A tryptophan, with its broad double ring, is the most distinctive residue at the site considered here, a largely helical surface of a DUF2132 domain-containing protein from Pseudomonadota. All structures and binding effects below are computed, and none has been measured.

The target sequence is: MSAPQPKNPTHGVTLEQMLNQLVGHYGWPELGRRIQIRCFNHDPSVKSSLAFLRRTPWARQQVEDLFVALKTRPQTPAGSGVDSRPRLFAKKSS

The starting design, a 94-residue minibinder, is: SPFTYKQILDVLDDLDEILDEIKERASKSLKKRIKKAKKAIKKVKKRRPISRKDALNLYDLLKSIEKDVKDPDDKFILTNLIDVFKNNGFKFVN

The predicted pose of the binder on its target:
């Protein structure tokens, strides 16, 4: 409960750091299901995926959105206002 | 999570952009196919649902271009975008 102001979880976080953390949390198979791009599903690696993401703003946005969702997932403390968000990427950023 | 129609339009915009970058290094024959593919992109973008004939024509042109792209970085990006379009864009076809 220490943050009185919402922070942008991407602040100071490189795309590579976001991807490493997503891969560490989900693994490539689950990440590739959540963000359906070839480089996450076919011979995936951080290096090759970064090459694609740096050139494709819509894909980069999906990675950033999933990263934000991961960092702002509700913990189930009392009074969590509800994070009943739909499945990630059912709608962009929802 | 499934791609939205807006995300498919973003994929088409990224295809248009990578084709311009490929054109800078392309032979005269390849430049001609790139121009046809860019026109096909515009045609696919004109309506929802996407015309099946227009989507198939765009796909065939893109695969023809992909085969003749020599720069491996350009080819990698193009391959990924074609795959996303094929696997997700045809869900919006009539």
């Amino acid at each position: 409960m220490s943050a009185p102001q919402p922070k942008n979880p991407t602040h100071g976080v490189t795309l590579e750091q976001m991807l490493n953390q997503l891969v560490g949390h989900y693994g490539w198979p689950e990440l590739g299901r959540r963000i359906q791009i070839r480089c996450f599903n076919h011979d995936p690696s951080v290096k090759s995926s970064l090459a694609f993401l740096r050139r494709t703003p819509w894909a980069r946005q999906q990675v950033e959105d999933l990263f934000v969702a991961l960092k702002t997932r509700p913990q189930t403390p009392a009074g969590s206002g509800v994070d009943s968000r739909p499945r990630l990427f059912a709608k962009k950023s929802s | 999570s499934p791609f939205t129609y807006k995300q498919i339009l973003d994929v088409l915009d990224d295809l248009d952009e990578i084709l311009d970058e490929i054109k800078e290094r392309a032979s005269k024959s390849l430049k001609k196919r790139i121009k046809k593919a860019k026109k096909a992109i515009k045609k696919v973008k004109k309506r929802r649902p996407i015309s099946r004939k227009d989507a198939l024509n765009l796909y065939d042109l893109l695969k023809s271009i992909e085969k003749d792209v020599k720069d491996p970085d350009d080819k990698f990006i193009l391959t990924n975008l074609i795959d996303v379009f094929k696997n997700n864009g045809f869900k919006f076809v009539n």

Each mutant carries a replacement in the binder and is compared with the template, the best design up to that point. The starting design is the first template, and it has no reliably predicted position on the target.

Is the F76->K mutant predicted to be a stronger binder than the template? No, it is predicted to be weaker. The replacement puts a flexible, positively charged side chain where helix 4 has an aromatic ring. Neither design settles convincingly on the target, so contacts cannot explain the difference. F76 stays.

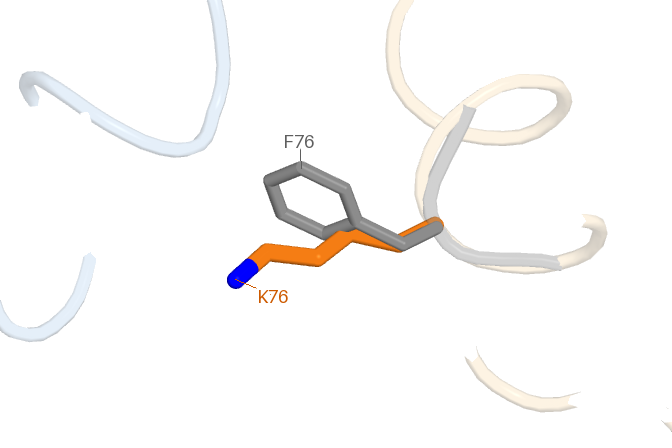
F76->K, with the old binder laid onto the new pose, the old side chain gray and the new one orange; target residues are blue in close-ups, but none is near enough to draw here. The close-ups each come from a single predicted structure, whose polar contacts are dashed; a bond that most other predictions lack is treated as absent in the text.

Is F76->I expected to be worse at binding than the template? Yes, it is expected to be worse. Again neither design has a trustworthy placement. Isoleucine is hydrophobic and, like lysine, falls short, which suggests that this position benefits from the size or flat shape of phenylalanine.

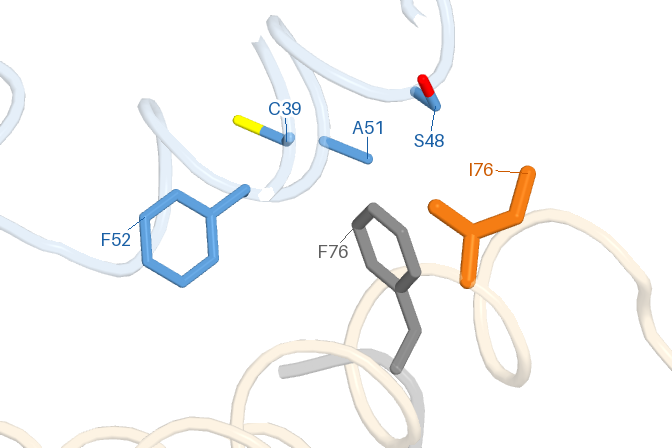
F76->I, with target residues C39, S48, A51 and F52.

Does F3->L damage the modelled interface? No, it is predicted to benefit binding greatly. The binder now takes up a well-defined position, with L3, in the loop before helix 1, resting against the target's tryptophan, W58. Leucine may fit beside that large ring more easily than a rigid phenylalanine does. This mutant becomes the template.

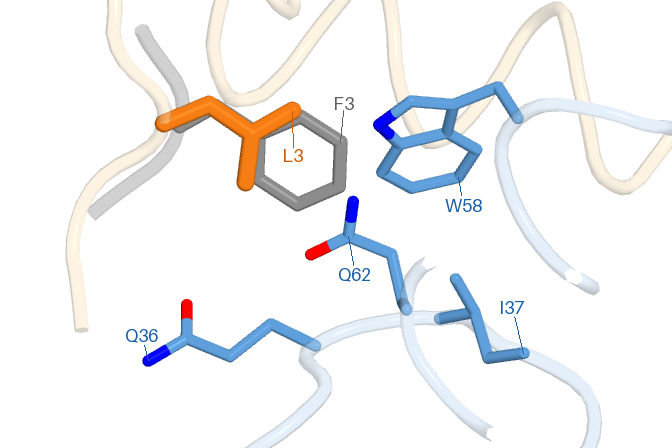
F3->L, with target residues Q36, I37, W58 and Q62.

Is it fair to say that E17->K outperforms the template in predicted binding? It is, and by a wide margin. E17, on helix 1, has no lasting contact with the target, whereas K17 hydrogen-bonds to the backbone of target R55 and lies against target P57. Lysine can donate a hydrogen bond to a backbone carbonyl, which glutamate cannot, and its long hydrocarbon stem suits a proline ring. Both features probably help. K17 joins L3 in the template.

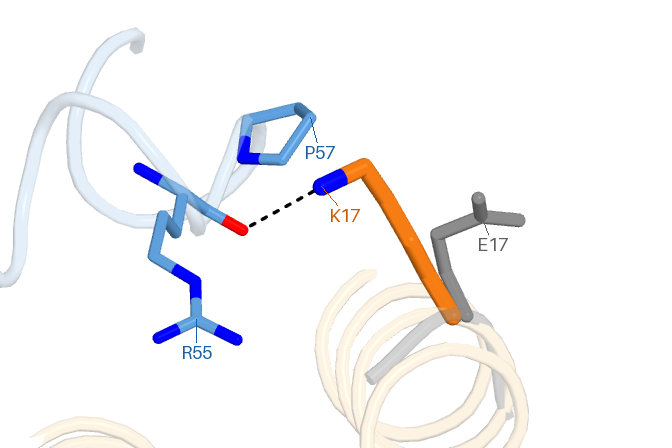
E17->K, with target residues R55 and P57.

Is L3->D computed to bind more strongly than the template? No, its predicted binding is far weaker. Aspartate gives up the loop's packing against target W58, and the hydrogen bond from binder Q7 to target Q62 also disappears. A short, charged side chain is presumably a poor partner for the ring, and its effect seems to extend into helix 1.

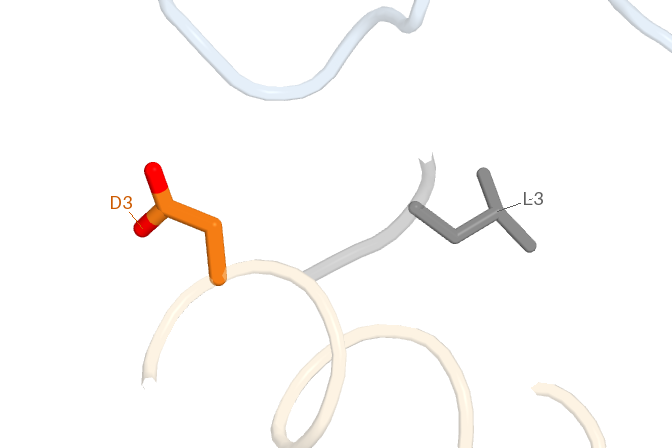
L3->D, with the old binder laid onto the new pose and no target residue near enough to draw.

Is D14->Y predicted to be a poorer binder than the template? Yes, it is predicted to be much poorer. From helix 1, D14 nestles against target T56, P57 and W58 and hydrogen-bonds to the W58 backbone. With tyrosine there, the binder can no longer be placed reliably. A small carboxylate suits the exposed backbone amides at the start of a helix, and a bulky ring probably cannot fit the same space.

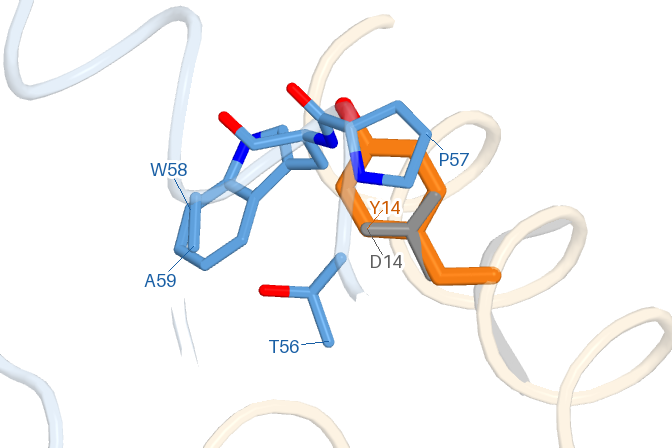
D14->Y, with the mutant laid onto the earlier design's pose beside target residues T56, P57, W58 and A59.

Would D14->S harm the modelled interface? Yes, predicted binding suffers badly. Serine makes a hydrogen bond to target W58, but it lacks aspartate's backbone bond and packing. Binder Q7 also loses its bond to target Q62, and binder K17 lets go of target R55 and P57. Since both a large and a small substitute fare poorly, aspartate's particular shape and charge may be what holds helix 1 in register.

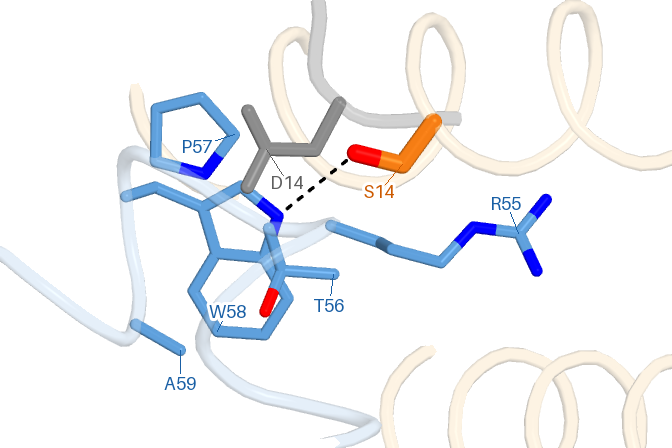
D14->S, with target residues R55, T56, P57, W58 and A59.

Is it true that D74->E surpasses the template in computed binding? No, it falls far short. D74, on helix 4, forms a salt bridge with target R55, while E74 finds no steady partner. On helix 1, Q7 loses its bond to target Q62, and D14 trades its packing and backbone bond with target W58 for a different hydrogen bond to that residue. The charge is unchanged, so the extra methylene group likely upsets the geometry.

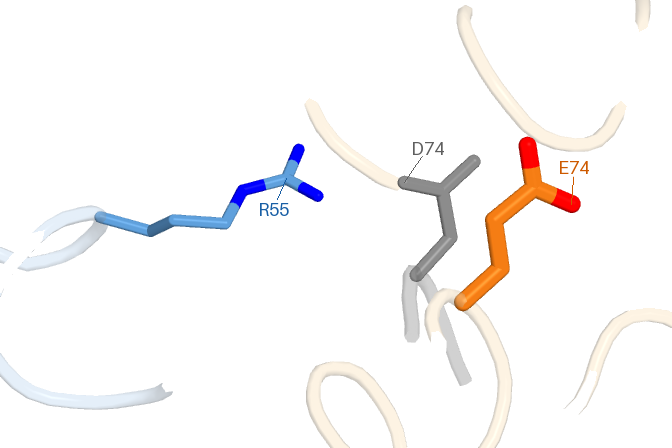
D74->E, with target residue R55.

Is K17->S expected to bind more tightly than the template? No, weaker binding is expected. The hydrogen bond to the backbone of target R55 and the packing against target P57 both vanish. Serine can donate a hydrogen bond but is apparently too short to reach. Taken with the earlier glutamate, this suggests that position 17 needs both length and a donor group.

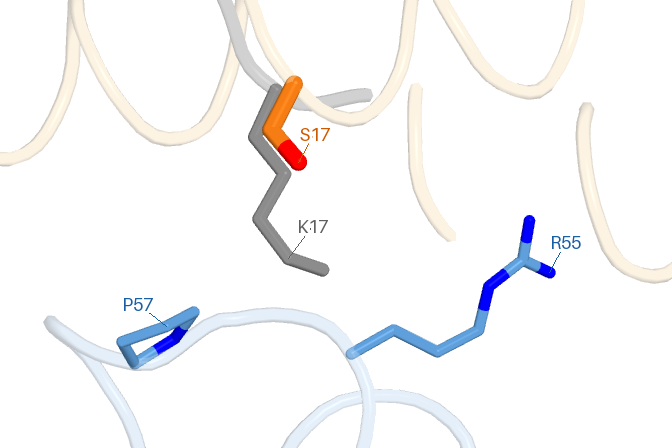
K17->S, with target residues R55 and P57.

Is D20->S worse than the template in predicted binding? No, the two are comparable. Neither aspartate nor serine at this helix 1 position keeps up a contact with the target, which probably explains why removing the charge matters so little. The template retains D20.

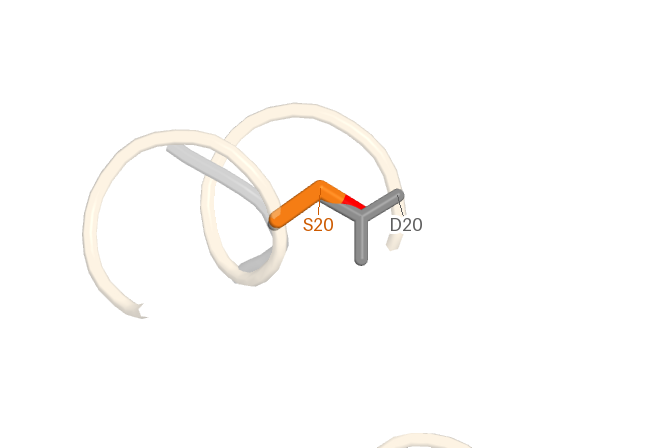
D20->S, with no target residue near enough to draw.

Does V84->M weaken the computed interface? Yes, binding is predicted to suffer greatly. V84, on helix 4, sits against target W58. Methionine keeps that contact and also reaches target I37. Binder Q7 gains packing with target W58, while binder N80 leans on target R38 and binder D83 forms a salt bridge with it. These gains do not explain the result, and they show that added contacts need not mean a better design.

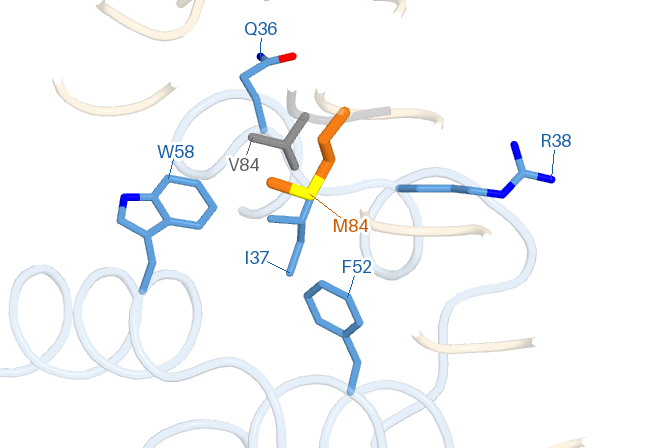
V84->M, with target residues Q36, I37, R38, F52 and W58.

Can L3->F be said to outperform the template in predicted binding? No, it underperforms by a long way. The restored phenylalanine touches target W58, as leucine does, but the hydrogen bonds from binder Q7 to target Q62 and from binder K17 to the backbone of target R55 are lost. The larger ring may nudge helix 1 out of alignment, in keeping with the earlier gain from leucine.

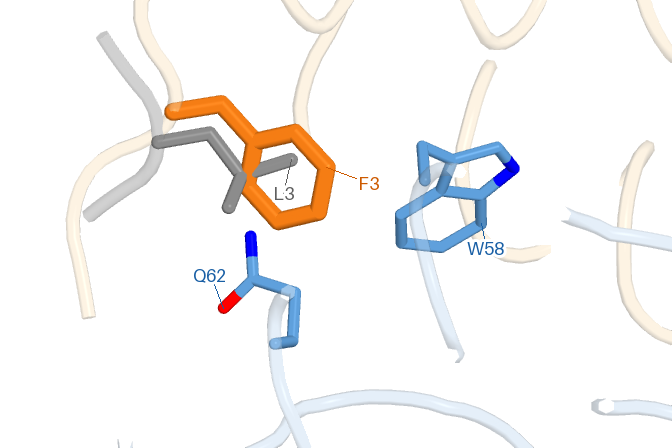
L3->F, with target residues W58 and Q62.

Is Q7->V modelled as a stronger binder than the template? No, it is modelled as much weaker. Valine, early in helix 1, packs against target W58 but cannot make glutamine's hydrogen bond to target Q62, and binder L3 loses its own contact with the tryptophan. The new hydrophobic contact seems a poor trade for a longer side chain with a polar tip.

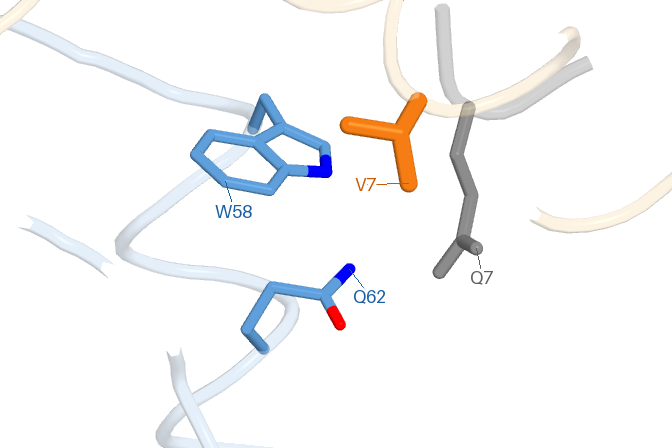
Q7->V, with target residues W58 and Q62.

Is V11->A expected to bind less well than the template? Yes, it is expected to bind far less well. Both side chains touch target W58 from helix 1, but alanine offers less surface. Elsewhere, binder K17 slips off target P57, while binder I18 and N80 pick up target R55 and R38, respectively. One reading is that valine's methyl groups fill space beside the tryptophan and the binder shifts without them.

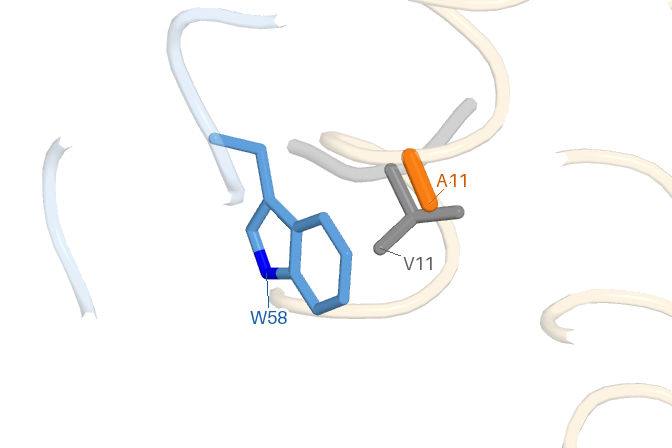
V11->A, with target residue W58.

Would V84->W damage the modelled interface? No, binding is predicted to benefit. Like valine, W84 lies against target W58, although binder L3 no longer does. Size alone is an unlikely reason, given how methionine fares. A broad, rigid ring may cover the target's tryptophan better than either a small branched side chain or a flexible one. W84 is carried forward with L3 and K17.

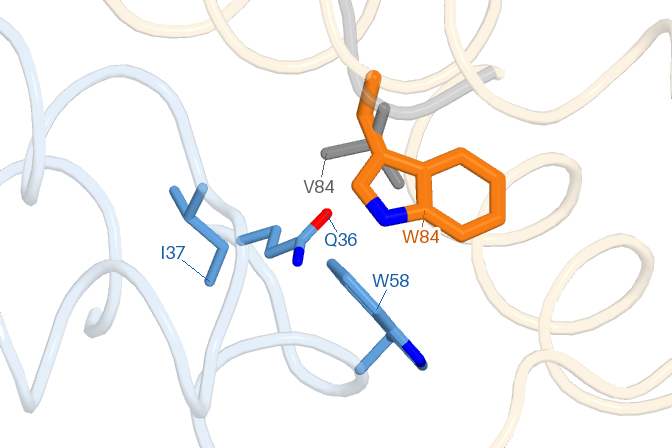
V84->W, with target residues Q36, I37 and W58.

Is it accurate to say that N80->Q beats the template in computed binding? No, it underperforms. N80, on helix 4, hydrogen-bonds to the backbone of target C39 and packs against target C39 and F52. Glutamine keeps all this and adds contact with target R38, which also gains a salt bridge to binder D83. However, binder F76 comes away from target C39, and binder T79 from target R38. The longer amide may hold its bond at the cost of its neighbours' close fit.

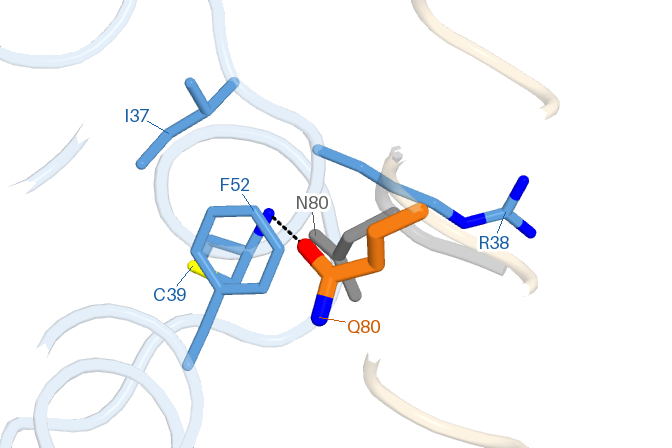
N80->Q, with target residues I37, R38, C39 and F52.

Is Q7->E predicted to be a stronger binder than the template? No, the two are predicted to be about equivalent. In this template Q7 only grazes target W58 and Q62, and E7 rests against W58. Glutamate preserves the length and polarity that valine lacks, and there is now no steady hydrogen bond to lose, so either fact may account for the tolerance. Q7 stays.

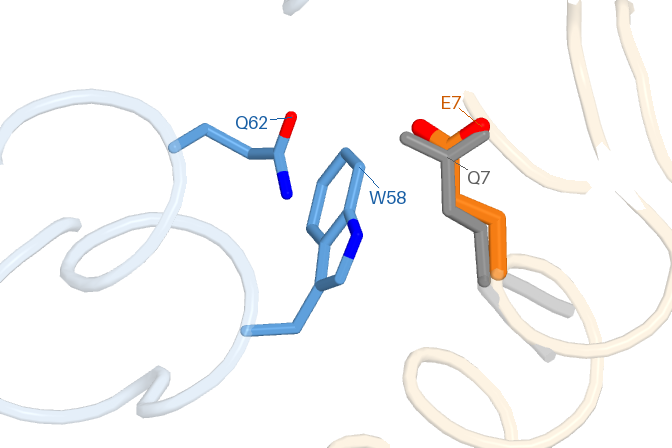
Q7->E, with target residues W58 and Q62.

The best design overall is F3->L/E17->K/V84->W, which has a confidently modelled interface and is predicted to bind far better than the starting design. Its sequence is: SPLTYKQILDVLDDLDKILDEIKERASKSLKKRIKKAKKAIKKVKKRRPISRKDALNLYDLLKSIEKDVKDPDDKFILTNLIDWFKNNGFKFVN

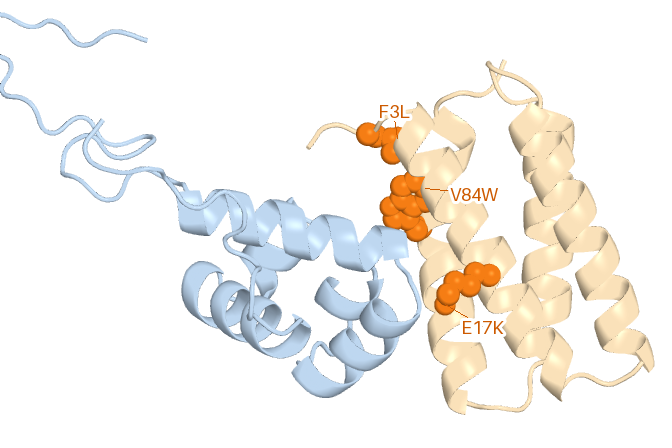
The whole final complex, with the target pale blue, the binder pale orange and the side chains of F3->L/E17->K/V84->W as orange spheres.

The predictions favor a binder that surrounds target W58 with well-fitted side chains from helices 1 and 4: valine at 11 and tryptophan at 84, with D10 alongside. They favor aspartate at 14 to bond to the backbone of target W58, and lysine at 17 to reach the backbone of target R55 and lie against target P57. Leucine is the preferred residue among those tried at 3, although its direct contact disappears once binder W84 is present.

Target R55 is met by salt bridges from binder D74 and E21, and by packing from binder I18 and I77. Around target C39 and F52, the predictions favor phenylalanine at 76 and the short amide of asparagine at 80. Binder I77 and L81 cover target F52, and binder T79 and D83 rest on target R38. Positions 10, 18, 21, 77, 79, 81 and 83 are never varied, so their roles rest on the modelled structure alone.

The predictions disfavor lengthening the side chains at 74 and 80, shortening those at 11, 14 and 17, and placing tyrosine at 14, methionine at 84, valine at 7, or aspartate or phenylalanine at 3. Serine at 20 and glutamate at 7 are tolerated without gain. Extra contacts with target R38 appear only in mutants with poorer predicted binding, so they seem a weaker guide than a close fit around the target's tryptophan and well-placed bonds to its backbone.